Scientist: This site on a putative pre-16S rRNA nuclease from Micrococcales mixes exposed nonpolar side chains with polar and charged ones. How does a small helical binder cover the greasy parts while satisfying the rest?

The target sequence is: MPAGHEQNLSEGLPRGVRLGVDVGDVRVGLARSDLDGMIATPVETLERDTSVRRVAEEARELDAHVIMVGLPRSLNGAEGAAAQKARAFAAELVTLLSGQEPEIEVRLIDERLTTVSAHKALHSSGRKGRKHRQVVDQVAAVMILQQALDTERSTGARSGERVQAPAVPDTTQEDT

The starting minibinder is: MNAQQYKDLYMAQGREIVRLMELADLQEGSPEDERTRQRFDKAIADFFETQEKATAAVEREAAQ

Backbone model:
Amino acid sequence: MPAGHEQNLSEGLPRGVRLGVDVGDVRVGLARSDLDGMIATPVETLERDTSVRRVAEEARELDAHVIMVGLPRSLNGAEGAAAQKARAFAAELVTLLSGQEPEIEVRLIDERLTTVSAHKALHSSGRKGRKHRQVVDQVAAVMILQQALDTERSTGARSGERVQAPAVPDTTQEDT
Amino acid sequence: MNAQQYKDLYMAQGREIVRLMELADLQEGSPEDERTRQRFDKAIADFFETQEKATAAVEREAAQ
């Protein structure tokens, strides 16, 4: 047995690309994994207005099994406007990918462990410098995806909270 | 360095980039702002260099 090899529990998960997404107000960072889920690499920075469609297209083109969307929470676990936007982005992806065969999962990845939440605060502060924001979007997407990949490797299970299409509610019927 | 070591390094570099961006926001308009920007630019360059090395190491190790 070669020295230095780490046990890789994720071998029980299907081989295939995982995508990572950092949702911002203006731009969206996109990263991808290799087929074995070892390394996250940057793919592109997308304009927010077209990014849901573009992420879905990339997932289909790469035969991705899962899209990992970062969920920015404060350290105390509170969810503000940035978290609400990430959840909306993930819900839009689920809707757009509805009926996709094979299924492409959408999952939310808690960003507290990656310190990416500070990046989200700067997105909201209005700090200028387009080059800095594009680069940080790429860094954030890589870190979100890499965290998810490392968790898969250590646990053997998919990372994050699976997002499902909402049921059609009937809000006038509360008696069971 | 192997692929895992490069991965550990660029993840640490990524955490530093985020910390430096937060610091730069707190220092906006101060004399320290320029120094923090220079550190930020270096950290970004290092991150992408390490990323390229990690990718190459994965490919090299898979070919063996």

Colleague: We can compare each variant with the template, meaning the best design so far. The structures, and the binding outcomes judged from them, are computed rather than measured.

Scientist: What does F47L do in the binder's second helix?

Colleague: It makes a poorer predicted binder. F47 rests against target V139 and V142, whereas leucine only grazes V139, and binder Q51 loses its hydrogen bond to the target backbone. Leucine is probably too small for this patch.

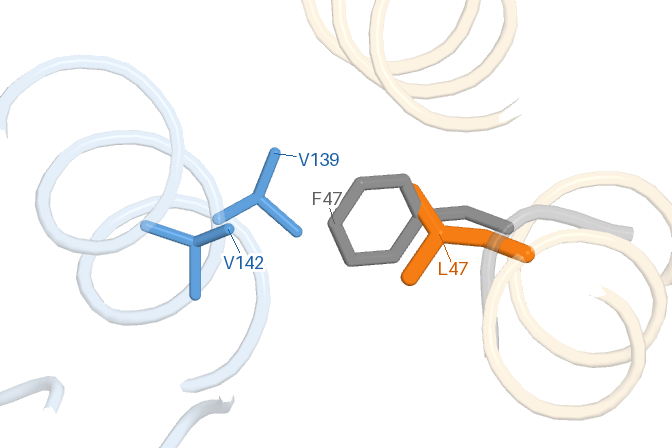
F47L beside target V139 and V142, with the old side chain gray, the new one orange and target residues blue. Here and below, any dashes link polar atoms that lie close in one sampled model; the text goes by what most predictions agree on, which may be fewer bonds.

Scientist: And Q51Y, a turn further along?

Colleague: That variant is a poorer predicted binder. Tyrosine touches target I39, T41 and P42 and hydrogen-bonds to T41, but gives up glutamine's bond to the target A40 backbone. That bond may matter more than extra coverage.

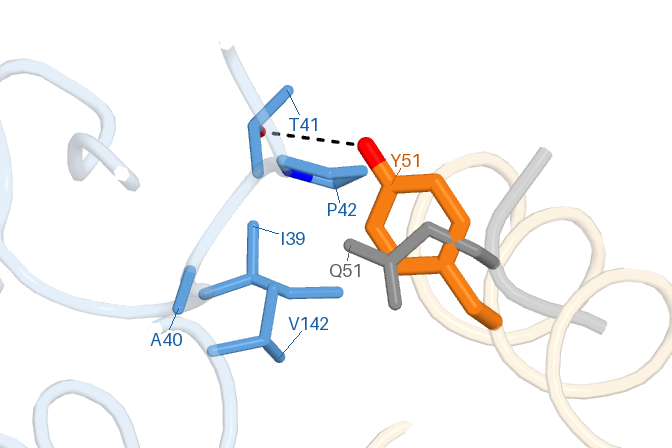
Q51Y with target I39, A40, T41 and P42.

Scientist: What about K7W in the first helix?

Colleague: It is a far poorer predicted binder. K7 lies against target I39 and Q146 and forms a salt bridge with D150. Tryptophan cannot supply that charge, but the variant has no reliable modelled placement, so its contacts are unknown.

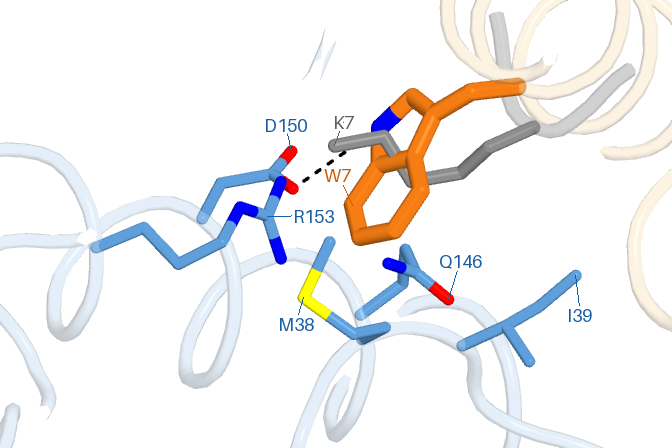
K7W near target I39, Q146, D150 and R153.

Scientist: What happens with G14Y, in the same helix?

Colleague: The result is a poorer predicted binder. Glycine scarcely reaches target V139 and M143. Tyrosine contacts both, plus T115, whose backbone it hydrogen-bonds, while binder M11 loses target Q146. The added bulk may disturb how the helix sits.

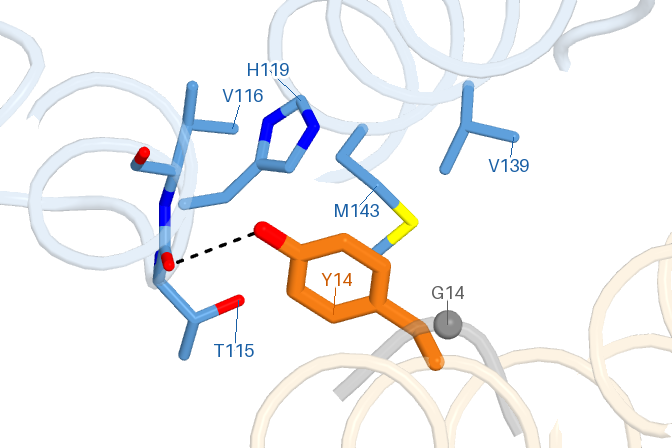
G14Y among target T115, V139 and M143.

Scientist: And D25I, toward that helix's end?

Colleague: This too is a poorer predicted binder. Aspartate only brushes target S125, while isoleucine meets target A121 with the binder docked differently, so no single contact explains the result.

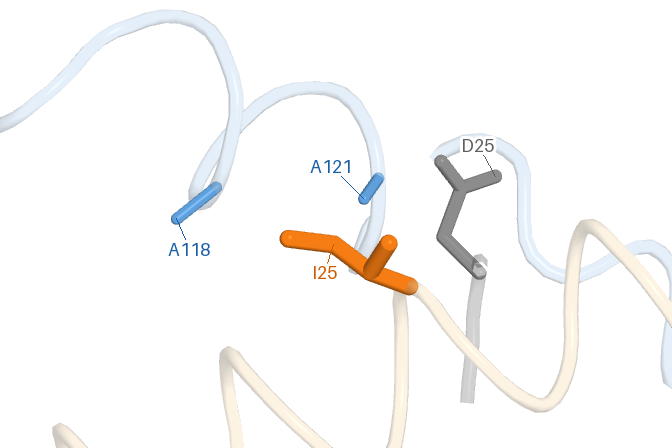
D25I near target A118 and A121, with the old binder laid onto the new pose.

Scientist: How about D25L?

Colleague: It is a better predicted binder and becomes the template. Leucine reaches target L122 and R127, and binder Y10 gains contact with target V142. Since isoleucine does not help, shape seems to matter beyond greasiness.

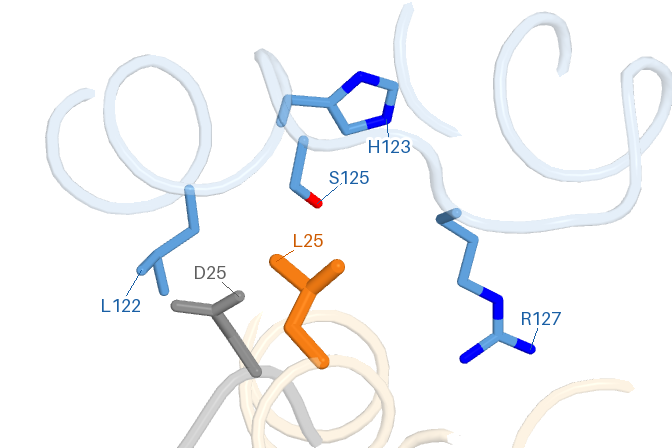
D25L with target L122, S125 and R127.

Scientist: What does E22Q do, a turn earlier?

Colleague: It gives a comparable predicted binder, so the template keeps E22. Glutamate skims target A118 and L122, and glutamine skims only A118. The charge apparently contributes little here.

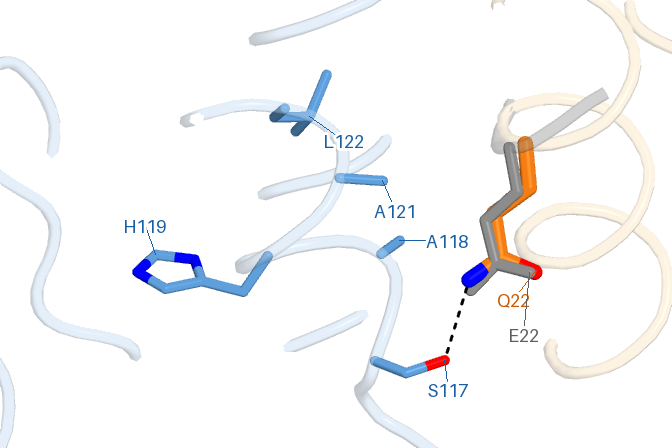
E22Q beside target A118 and L122.

Scientist: And F40S in the second helix?

Colleague: Predicted binding is about the same, and the template stays. Serine gives up the ring's packing against target H132 and V136, retaining only a faint touch on H132. Binder I44 loses target V135, while binder F48 gains target V139. The ring seems dispensable.

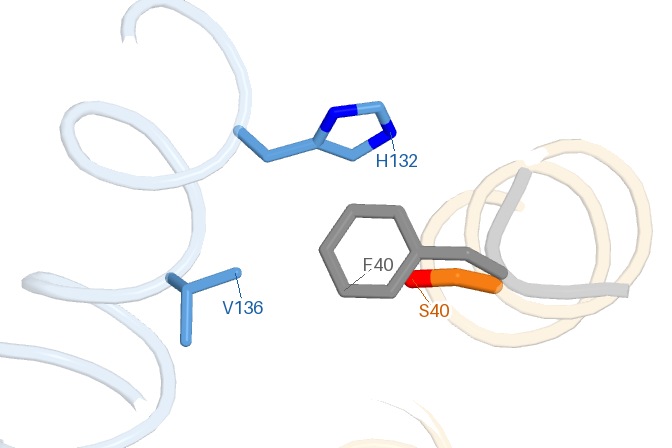
F40S near target H132 and V136.

Scientist: What about F48V, further along that helix?

Colleague: That makes a poorer predicted binder. F48 covers target P42 and V135, but valine holds no consistent contact. It is nonpolar too, so the likely problem is reach.

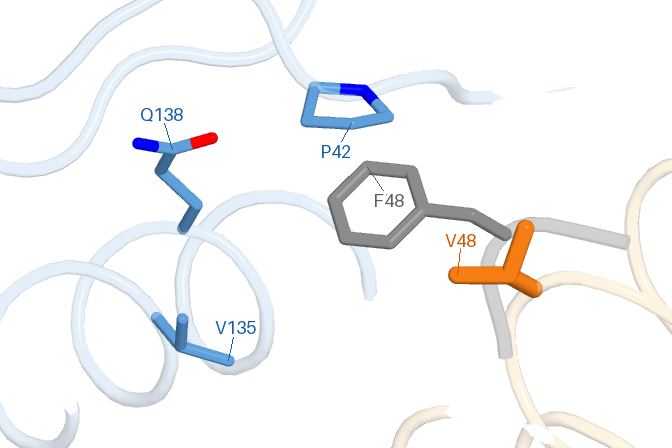
F48V with target P42, V135 and Q138.

Scientist: How does E28H fare, in the binder's loop?

Colleague: It is a far poorer predicted binder. Glutamate sits at the fringe of target R127, whereas histidine meets target S124 in a different binding arrangement. Losing a negative charge near arginine could matter, but these contacts do not explain so large a drop.

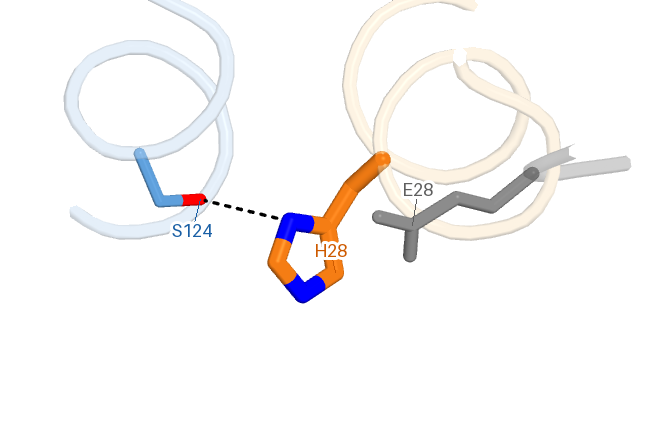
E28H near target S124, with the old binder laid onto the new pose.

Scientist: Back in the second helix, what about F47V?

Colleague: The variant is a far poorer predicted binder. Valine loses the ring's hold on target V139 and V142. Binder Y10 also loses packing against target Q146, and binder F48 against target P42. Together with F47L, this suggests that the ring supports neighbouring contacts too.

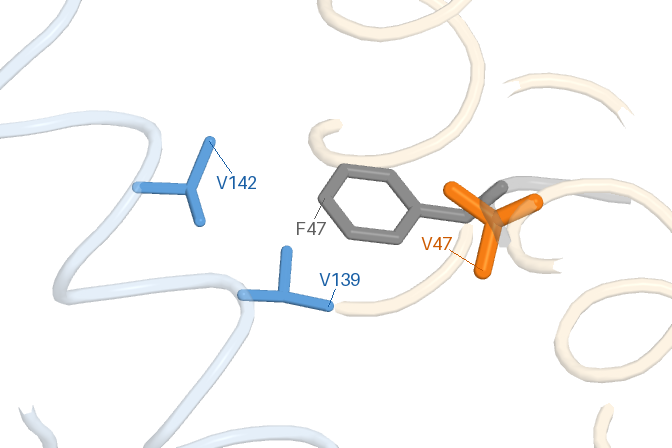
F47V facing target V139 and V142.

Scientist: And K7Q in the first helix?

Colleague: It yields a much poorer predicted binder. Glutamine touches target I39 and hydrogen-bonds to target R153 and the M38 backbone, but the D150 salt bridge is gone, and binder Y10 loses target V142. Neutral hydrogen bonds apparently cannot replace that charge pair.

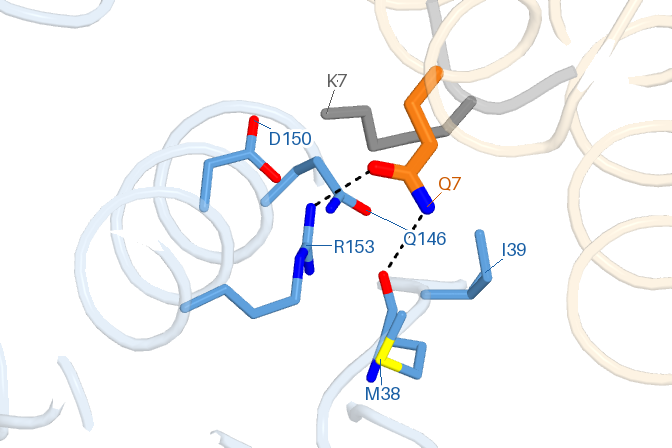
K7Q among target M38, I39, D150 and R153.

Scientist: What does F40L do?

Colleague: It gives a better predicted binder and joins D25L in the template. Leucine keeps target H132 and releases V136, while binder M21 gains target R133 and binder R37 gains target K128. A medium-sized side chain may let its neighbours settle while preserving packing that serine cannot.

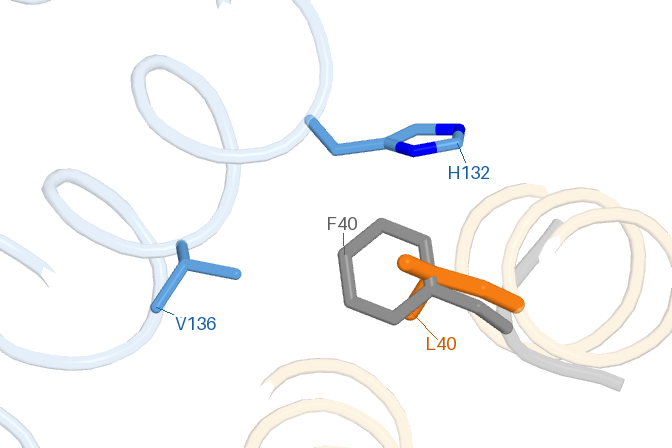
F40L beside target H132 and V136.

Scientist: And E22I on that template?

Colleague: It is an equivalent predicted binder and is not kept. E22 now rests on target L122, and isoleucine trades that for target A118. Binder R37 also loses its close approach to the like charge of target K128, with no evident net benefit.

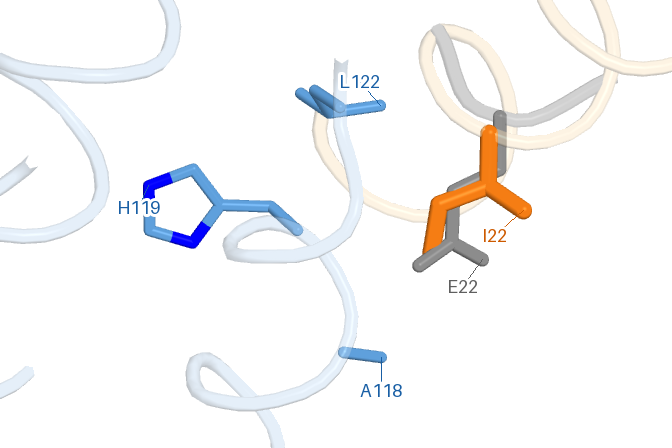
E22I with target A118, H119 and L122.

Scientist: What about G14N, midway along the first helix?

Colleague: That is a far poorer predicted binder, with no trustworthy docked structure to interpret. Glycine lies near target V139 and M143, and since tyrosine also does worse, there may be little room for a side chain.

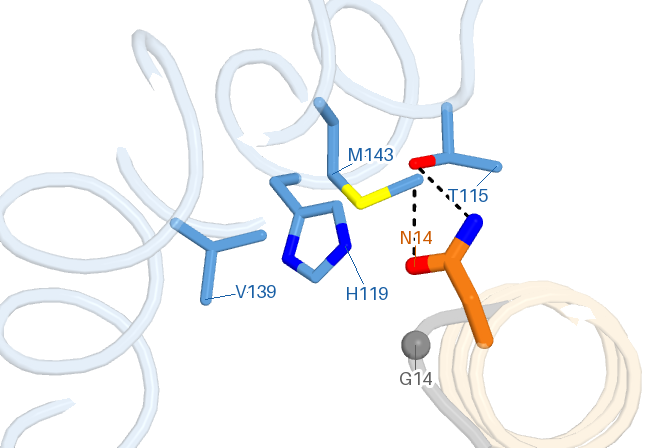
G14N near target T115, V139 and M143.

Scientist: What happens with L25D, which restores the starting residue?

Colleague: Predicted binding is essentially unchanged, so L25 stays. Leucine's packing against target L122 gives way to a salt bridge with target R133. Aspartate lacks that bridge in the starting design, which may explain why it matches leucine only now, with L40 present.

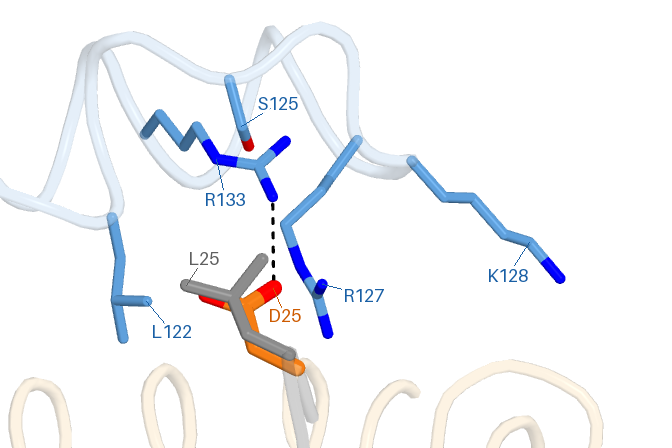
L25D among target L122, S125 and R133.

Scientist: And L40I in the second helix?

Colleague: It makes a poorer predicted binder. Both isomers touch target H132, but binder M21 loses target H132 and R133, and binder L25 loses target L122. Binder K7 and A54 gain target I39, and binder F48 gains target V139, apparently without compensating. Branching near the backbone may shift how the helices lie.

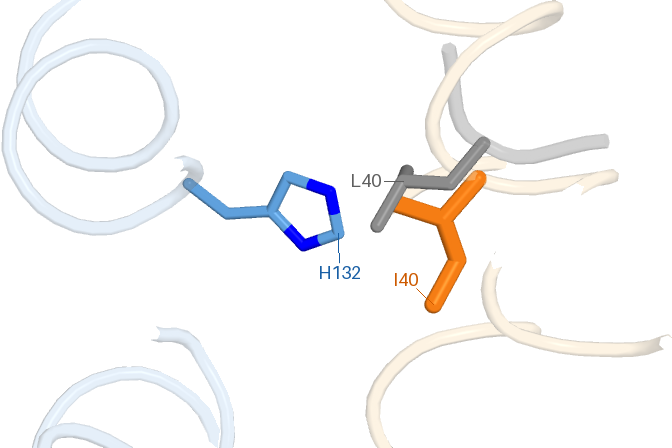
L40I beside target H132.

Scientist: What does D33M do, early in that helix?

Colleague: It is a similar predicted binder, and the template keeps D33. The salt bridge to target K128 disappears, and methionine finds no lasting partner. Binder R37 also loses both its packing and its like-charge proximity to K128, so the effects may cancel.

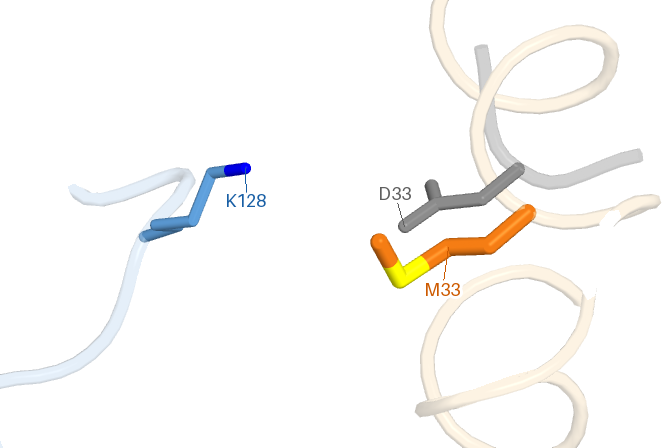
D33M near target K128.

Scientist: Which design comes out best overall?

Colleague: The one carrying the substitutions D25L and F40L. It is a far better predicted binder than the start, and its interface is modelled with confidence.

Its sequence is: MNAQQYKDLYMAQGREIVRLMELALLQEGSPEDERTRQRLDKAIADFFETQEKATAAVEREAAQ

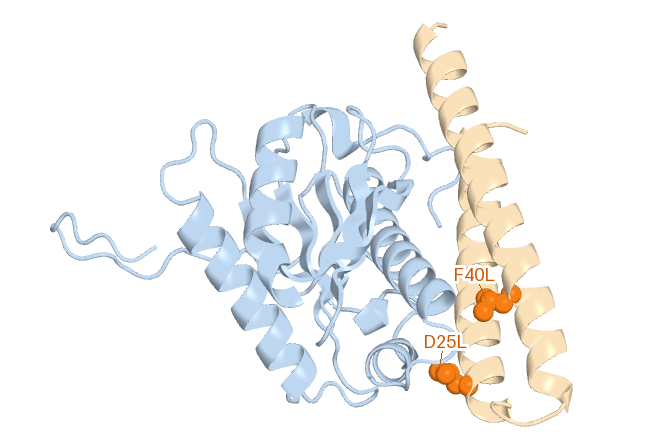
The whole final complex, with the target pale blue, the binder pale orange and the D25L and F40L side chains as orange spheres.

Scientist: So what does this target want from a binder?

Colleague: The predictions favor large aromatic side chains at binder positions 47 and 48, covering target V139, V142, P42 and V135. They also favor lysine at 7 to pair with target D150, glutamine at 51 to bond to the target A40 backbone, and glycine at 14. Binder Y10, M11 and M21 add modelled packing, though no substitution tests them.

Against target H132, leucine is the preferred residue at binder position 40. With it present, position 25 can use either leucine against target L122 or aspartate against target R133. Binder positions 22 and 33 tolerate the substitutions tried.

The changes to avoid in the binder are shrinking F47 or F48, removing the charge of K7, enlarging G14, placing tyrosine at 51 or histidine at 28, and using isoleucine at 25 or 40.